The target is a PPC domain-containing protein from a Marinimicrobia bacterium. The binding site spans helix, strand and loop residues and mixes acidic, basic and hydrophobic side chains. The binder is a nanobody of 113 residues.

Target sequence: MQYKSDGDTYIISVEQNESVMETLTEFSKEHAIKNGQLSGIGAISDIEIGAYDLGTQEYTRALLKDTWELVSFQGNILLKDNEPFVHAHVTISNHQFETRGGHLFDATVAIVGEFILRKISTDGKRELNPSIGLACMAFDL

Starting nanobody sequence: QVQLVESGGGLVQPGRSLRLSCAASGYTFSEYKEAWYRQAPGKQRELVASISAFGRTRYADSVKGRFTISRDNGKNTVYLQMNSLKPEDTAVYYCNVDYGEYWGQGTQVTVSS

Co-folded model of the target and the binder:
Amino acid sequence: MQYKSDGDTYIISVEQNESVMETLTEFSKEHAIKNGQLSGIGAISDIEIGAYDLGTQEYTRALLKDTWELVSFQGNILLKDNEPFVHAHVTISNHQFETRGGHLFDATVAIVGEFILRKISTDGKRELNPSIGLACMAFDL
Amino acid sequence: QVQLVESGGGLVQPGRSLRLSCAASGYTFSEYKEAWYRQAPGKQRELVASISAFGRTRYADSVKGRFTISRDNGKNTVYLQMNSLKPEDTAVYYCNVDYGEYWGQGTQVTVSS
């Protein structure tokens, strides 16, 4: 991966054959990013997405091997177990312009991966909410 | 109920090999990333190797070229072939699934002359 910074803003290239979520998570750890906002576009393959079912507390998962346009990556970074945790949802489209999306577990950059990370100067965290079954935003209010 | 059971640990001399196995049940194994982590006494748990649902592998720098992760979706099993073992590889090795959500109980590997 390659990047440039300007204050609290990072322009990030996740390169061909690199993992999106693993790369962005490692970048956040190396740069001590506790909280932040992520957005991105590109073309990805080996896509693992899901939709959460509250009743079963499980994801319905989809695996998409082919290359799709990453139309939208919307993410945030909060602390989970004192480490940066990237939480993201995506919209993707294929060559027929059929659109899918969901919670992103990971994907591989097939062509380009272009991300903006904005650091937020807070130490907000996620904690397990047992009634939901997910690590949810938790505030000391 | 997700269950992960590690086996294949033991005491071996430096330069020898071990093969770890992790038998998985309670989920659709072929749809998930599988990983091996290790924890030495007094240290944090660290990633050793991972293998995605698509078969993409990743290795810690300390084991690259010596260790090989693989999976058999027909047997719901993930393997770690550990070659050229060093005393630094001494740890409890854990199988992991679903981006850190589920863990096995661990298997001890001890490399000592």

Residues are numbered sequentially along each chain, not by an antibody scheme. All structures and binding effects are computed predictions, with no experimental measurement. Each mutant is compared with the baseline, the best design up to that point.

## Mutant 1: F54N

F54N alters CDR2, where the phenylalanine rests against target D46, L63, L64 and K65. The mutant is predicted to bind far worse. It has no reliable docked position, perhaps because a small polar amide cannot replace the ring's hydrophobic surface.

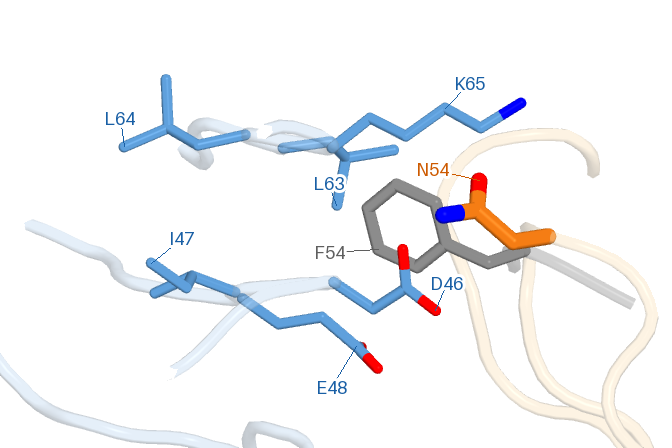
F54N overlaid on the baseline pose near target D46, L63, L64 and K65, with the old side chain gray, the new one orange and target residues blue. Throughout, dashed lines are the polar contacts of just the one model drawn; the text counts only contacts that most of the models share.

## Mutant 2: D98E

D98E lengthens a CDR3 acid that forms a salt bridge with target R61. The substitution is predicted to be tolerated, with essentially no change, and is not kept. E98 retains the bridge and touches target F105, but approaches the like-charged target E48, while binder Y99 loses its contacts with E48 and F105. These effects may cancel.

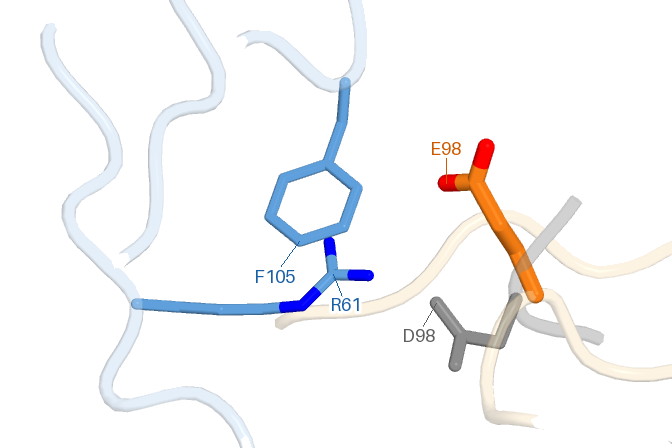
D98E with target R61 and F105.

## Mutant 3: F54R

F54R puts a positive charge in place of the ring lying against target D46, L63, L64 and K65. By the model, this mutant is much less likely to bind. No dependable complex emerges. Although arginine could pair with D46, it probably suits the leucines and K65 poorly.

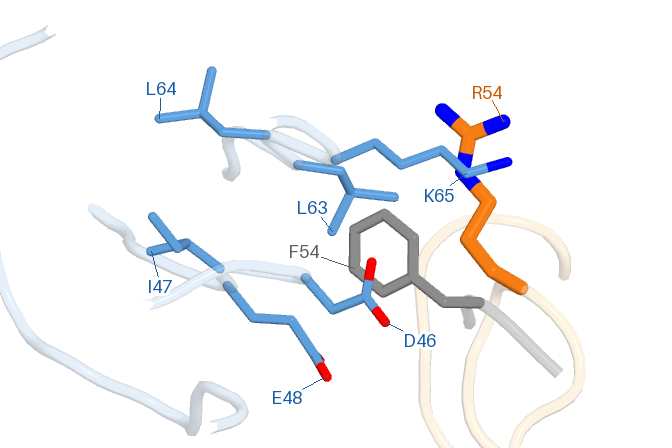
F54R overlaid on the baseline pose, with target D46, L63, L64 and K65.

## Mutant 4: F54L

F54L exchanges the same ring, on the target's D46 and L63–K65 patch, for a branched aliphatic group. The substitution is predicted to be highly damaging. The nanobody's placement becomes uncertain, suggesting that hydrophobicity alone is insufficient here.

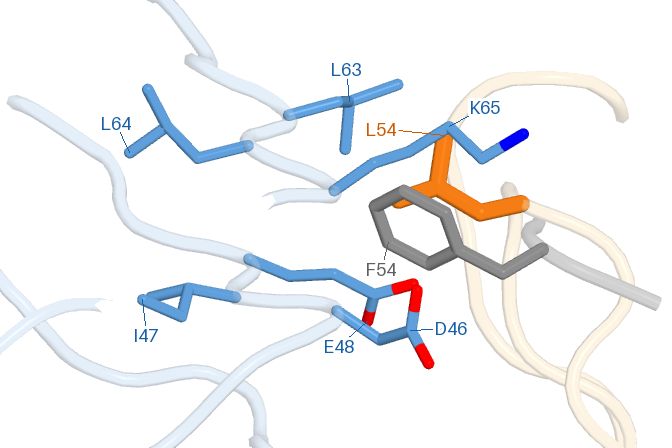
F54L with target D46, L63, L64 and K65.

## Mutant 5: F54P

F54P introduces proline where the phenylalanine covers target D46 and L63–K65. Predicted binding is far worse, and no convincing arrangement is found. Proline has little reach and restricts the backbone, so it may both vacate the patch and distort CDR2.

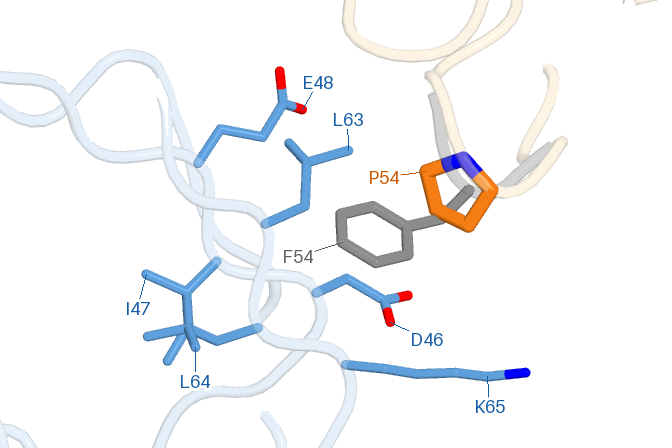
F54P overlaid on the baseline pose, with target D46, L63, L64 and K65.

## Mutant 6: R56T

R56T shortens a CDR2 residue that forms a salt bridge with target D46 and both touches and hydrogen-bonds to target T108. The mutant is predicted to bind better and becomes the baseline.

T56 hydrogen-bonds to D46. Binder K33 gains a salt bridge with target D106, and the backbone of binder R45 bonds to target K29. Binder R58 leaves target E22, and binder Y99 loses its bond to target E48. The smaller side chain may let the nanobody settle differently while keeping a polar link to D46.

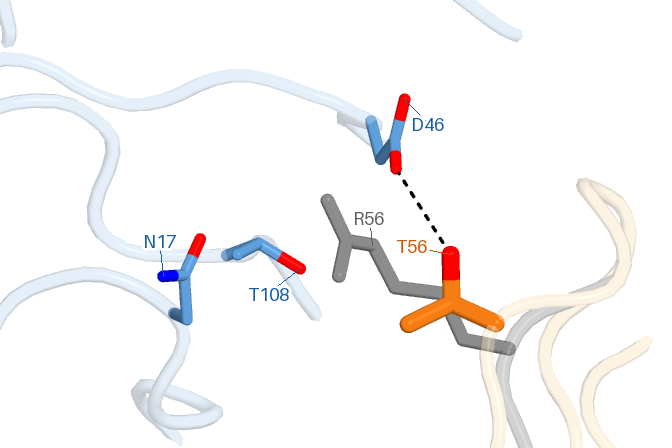
R56T with target N17, D46 and T108.

## Mutant 7: D98T

D98T neutralizes the CDR3 aspartate, which pairs with target R61 and now also touches target F105. The model rates this mutant less likely to bind, and it is dropped. T98 keeps only the F105 contact, and binder E101 loses its salt bridge with target K80. Given that glutamate is tolerated, the negative charge at position 98 probably matters more than the exact length.

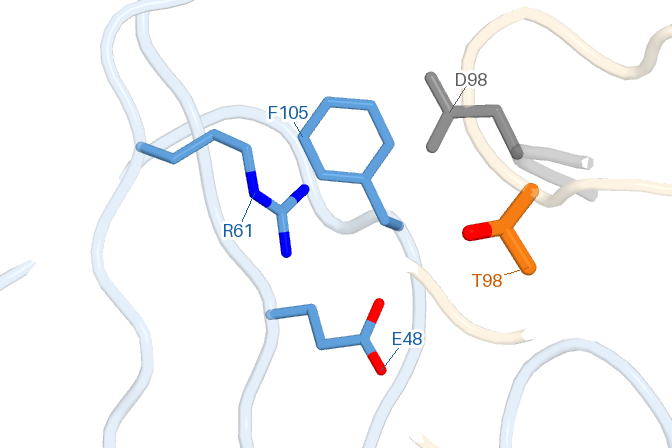
D98T with target E48, R61 and F105.

## Mutant 8: Y32D

Y32D replaces a CDR1 tyrosine that leans on target R61 with a small acid. The substitution is predicted to be strongly advantageous and joins R56T in the baseline.

D32 forms a salt bridge with R61, although it lies near the negative target E48. Binder Y99 now touches and hydrogen-bonds to E48, and the backbone of binder L47 bonds to target E26, while binder K33 loses target D106. Charge pairing with R61 and the accompanying rearrangement plausibly outweigh the repulsion.

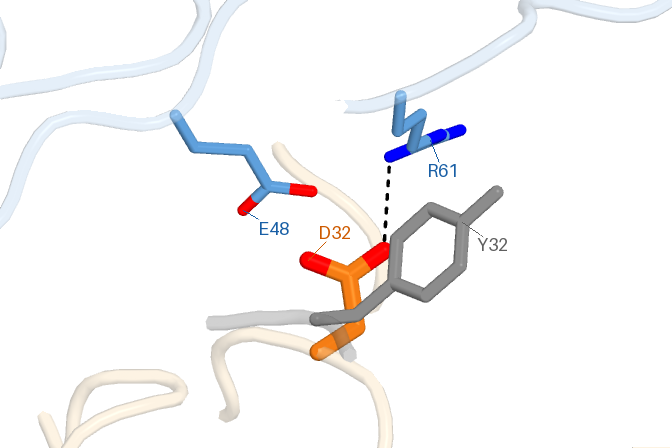
Y32D with target E48 and R61.

## Mutant 9: F54M

F54M places a flexible, sulfur-containing chain where the ring meets target D46 and L63–K65. The mutant is predicted to bind much worse and lacks a reliable binding mode. Methionine is hydrophobic, but presumably cannot reproduce a rigid, flat face.

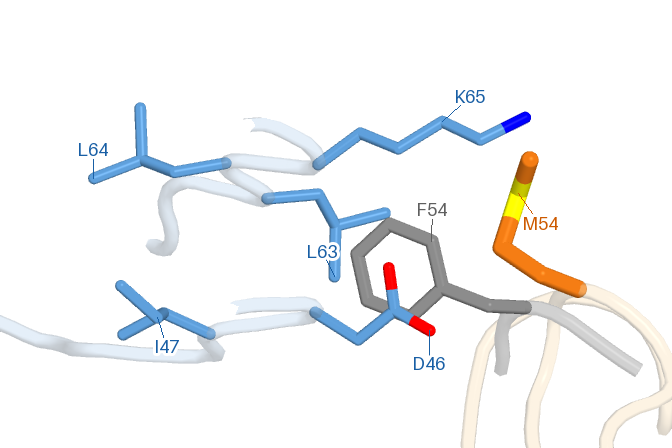
F54M overlaid on the baseline pose, with target D46, L63, L64 and K65.

## Mutant 10: F54W

F54W enlarges the aromatic group that sits against target D46 and L63–K65. By the model, binding becomes far less likely. The docking is unresolved, so a clash cannot be confirmed, but the indole may be too large for this patch.

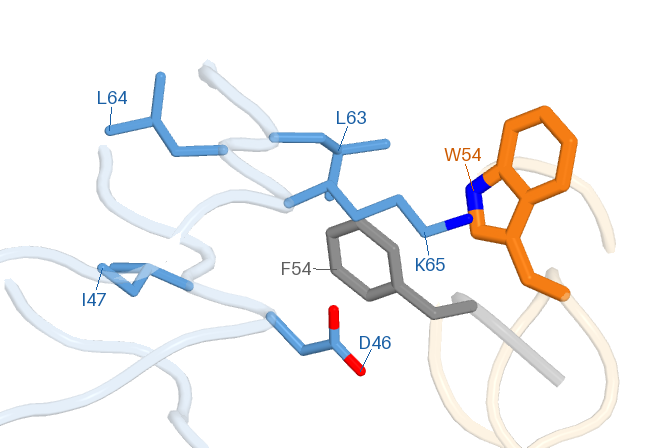
F54W overlaid on the baseline pose, with target D46, L63, L64 and K65.

## Mutant 11: K33R

K33R conserves the charge of a CDR1 residue that lies against target E22 and forms a salt bridge with it. The substitution is predicted to be advantageous and is carried forward with Y32D and R56T. R33 makes the same contacts, so these do not explain the gain. Its guanidinium group may simply meet the carboxylate with better geometry.

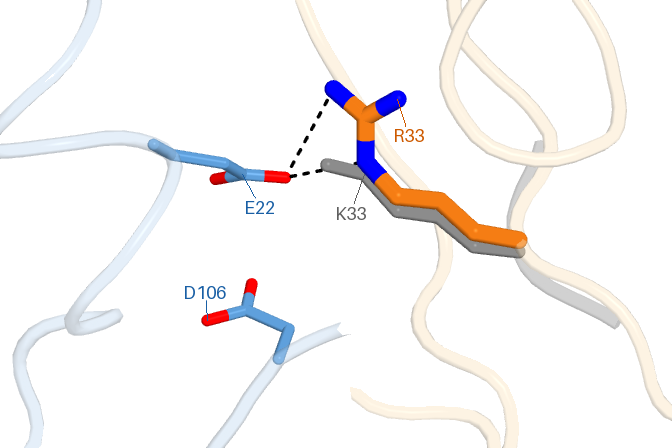
K33R with target E22 and D106.

## Mutant 12: F54H

F54H substitutes a smaller, polar ring for the phenylalanine, which now touches target I47 as well as D46 and L63–K65. The prediction is for much worse binding, with no well-defined complex. Aromatic character alone appears insufficient, and the patch seems to need phenylalanine's particular size and nonpolar surface.

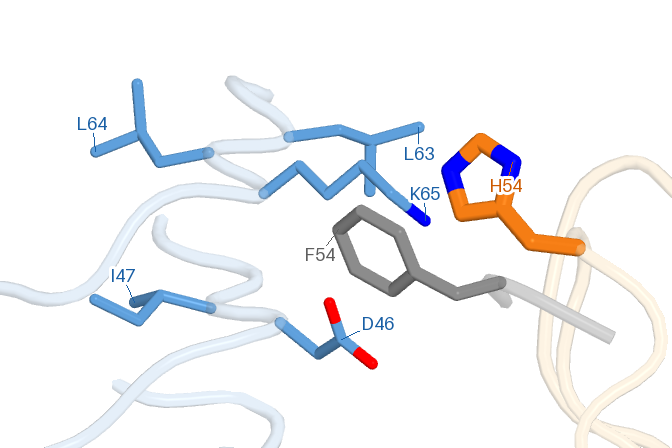
F54H overlaid on the baseline pose, with target D46, I47, L63, L64 and K65.

## Mutant 13: R58Y

R58Y changes a CDR2 arginine that touches target S19 and hydrogen-bonds to target T108 and the backbone of target N17. The substitution is predicted to be severely damaging. The model cannot place the mutant with confidence. A stiff, neutral phenol probably cannot bridge these polar groups as arginine does.

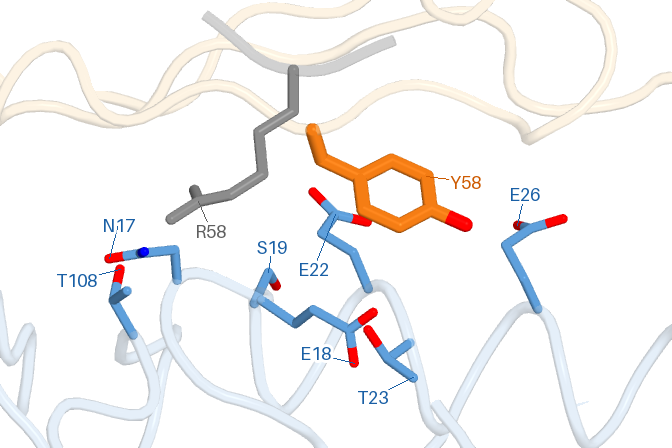
R58Y with target N17, S19, E22 and T108.

## Mutant 14: D32S

D32S removes a CDR1 charge that has no stable target contact in the current baseline. The mutant is much less likely to bind, by the model.

S32 only grazes target E48 and R61. Binder R33 loses its close fit against target E22, and binder Q44 and L47 lose contacts with target K29 and E26, respectively. The aspartate may help orient the nanobody through attraction to R61, even without a persistent salt bridge.

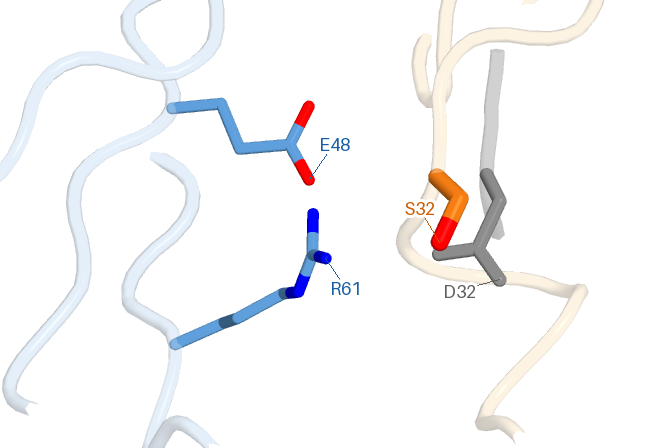
D32S with target E48 and R61.

## Mutant 15: E101D

E101D shortens a CDR3 acid that at this stage only brushes target K80. Binding is predicted to be far worse.

D101 gains a salt bridge with K80 but comes close to the like-charged target D81. Binder D98 loses its bridge to target R61, binder Y99 its bond to target E48, and binder F54 its contact with target I47. The new ion pair may pull CDR3 away from more useful interactions.

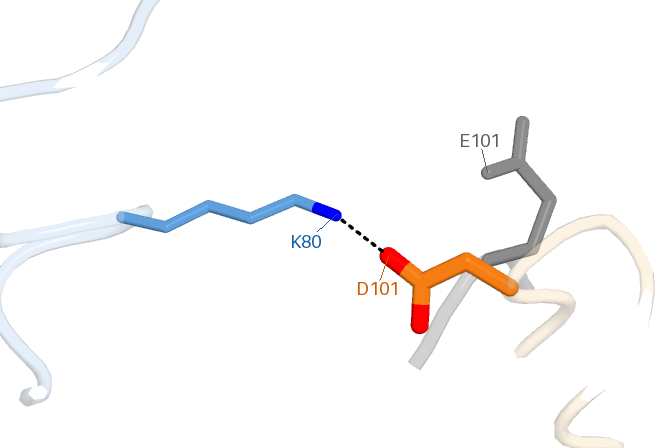
E101D with target K80.

## Mutant 16: R58Q

R58Q installs a neutral amide in place of the arginine contacting target N17, S19 and T108. The model makes this mutant far less likely to bind and finds no trustworthy orientation. Both glutamine and tyrosine can form hydrogen bonds, so the position probably depends on arginine's reach, charge or multiple donor groups.

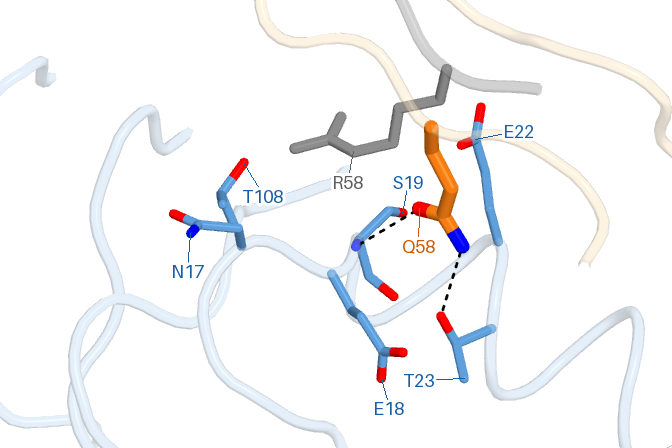
R58Q with target N17, S19, E22 and T108.

## Mutant 17: Y99N

Y99N removes a CDR3 ring that lies against target E48 and F105 and hydrogen-bonds to E48. The substitution is predicted to be very damaging.

N99 bonds to the F105 backbone instead, and binder D98 sits close to the like-charged E48. Binder G100 and E101 gain polar links to target K80, but these apparently cannot replace the tyrosine's broad surface and hydroxyl.

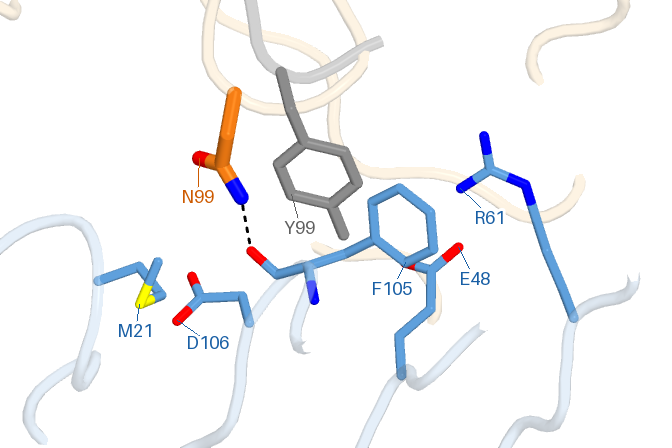
Y99N with target E48, R61, F105 and D106.

## Mutant 18: F54L

F54L is repeated on the current baseline, where the ring contacts target D46, I47 and L63–K65. This mutant is predicted to bind far worse. L54 still touches D46 and K65 but loses I47, L63 and L64, suggesting that leucine misses the hydrophobic part of the patch.

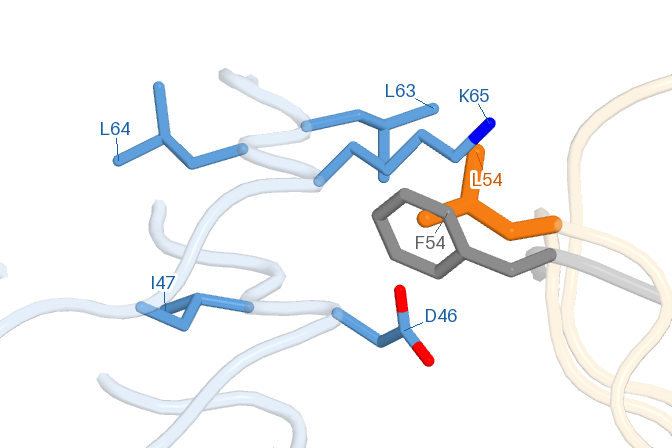
F54L with target D46, I47, L63, L64 and K65.

## Final design and target preferences

The best design carries Y32D, K33R and R56T. It is predicted to bind far better than the starting nanobody, and its interface is modelled with confidence.

Final sequence: QVQLVESGGGLVQPGRSLRLSCAASGYTFSEDREAWYRQAPGKQRELVASISAFGTTRYADSVKGRFTISRDNGKNTVYLQMNSLKPEDTAVYYCNVDYGEYWGQGTQVTVSS

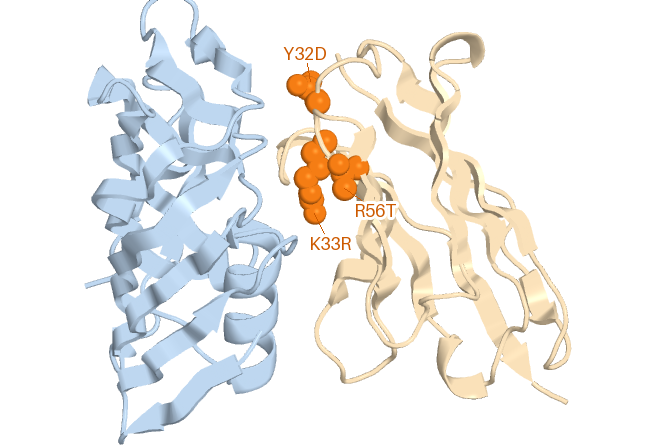
The final complex, with the target pale blue, the binder pale orange and the side chains that differ from the start as orange spheres.

The predictions favor phenylalanine at binder position 54, covering target D46, I47 and L63–K65, over every replacement tried. They also favor tyrosine at 99 against target E48 and F105, and arginine at 58 to reach target N17, S19 and T108.

Near target R61, the preference is for acids at binder positions 32 and 98, although only D98 keeps a steady salt bridge. Target E22 is better matched by arginine than lysine at 33, and threonine is preferred to arginine at 56. Untested contacts complete the modelled interface: binder Q44, R45, L47 and S50 engage the target's helical E22, E26 and K29, and R45 also pairs with target E83.

The predictions argue against replacing binder F54, R58 or Y99, neutralizing D32 or D98, and shortening E101, where a new salt bridge comes with the loss of established contacts.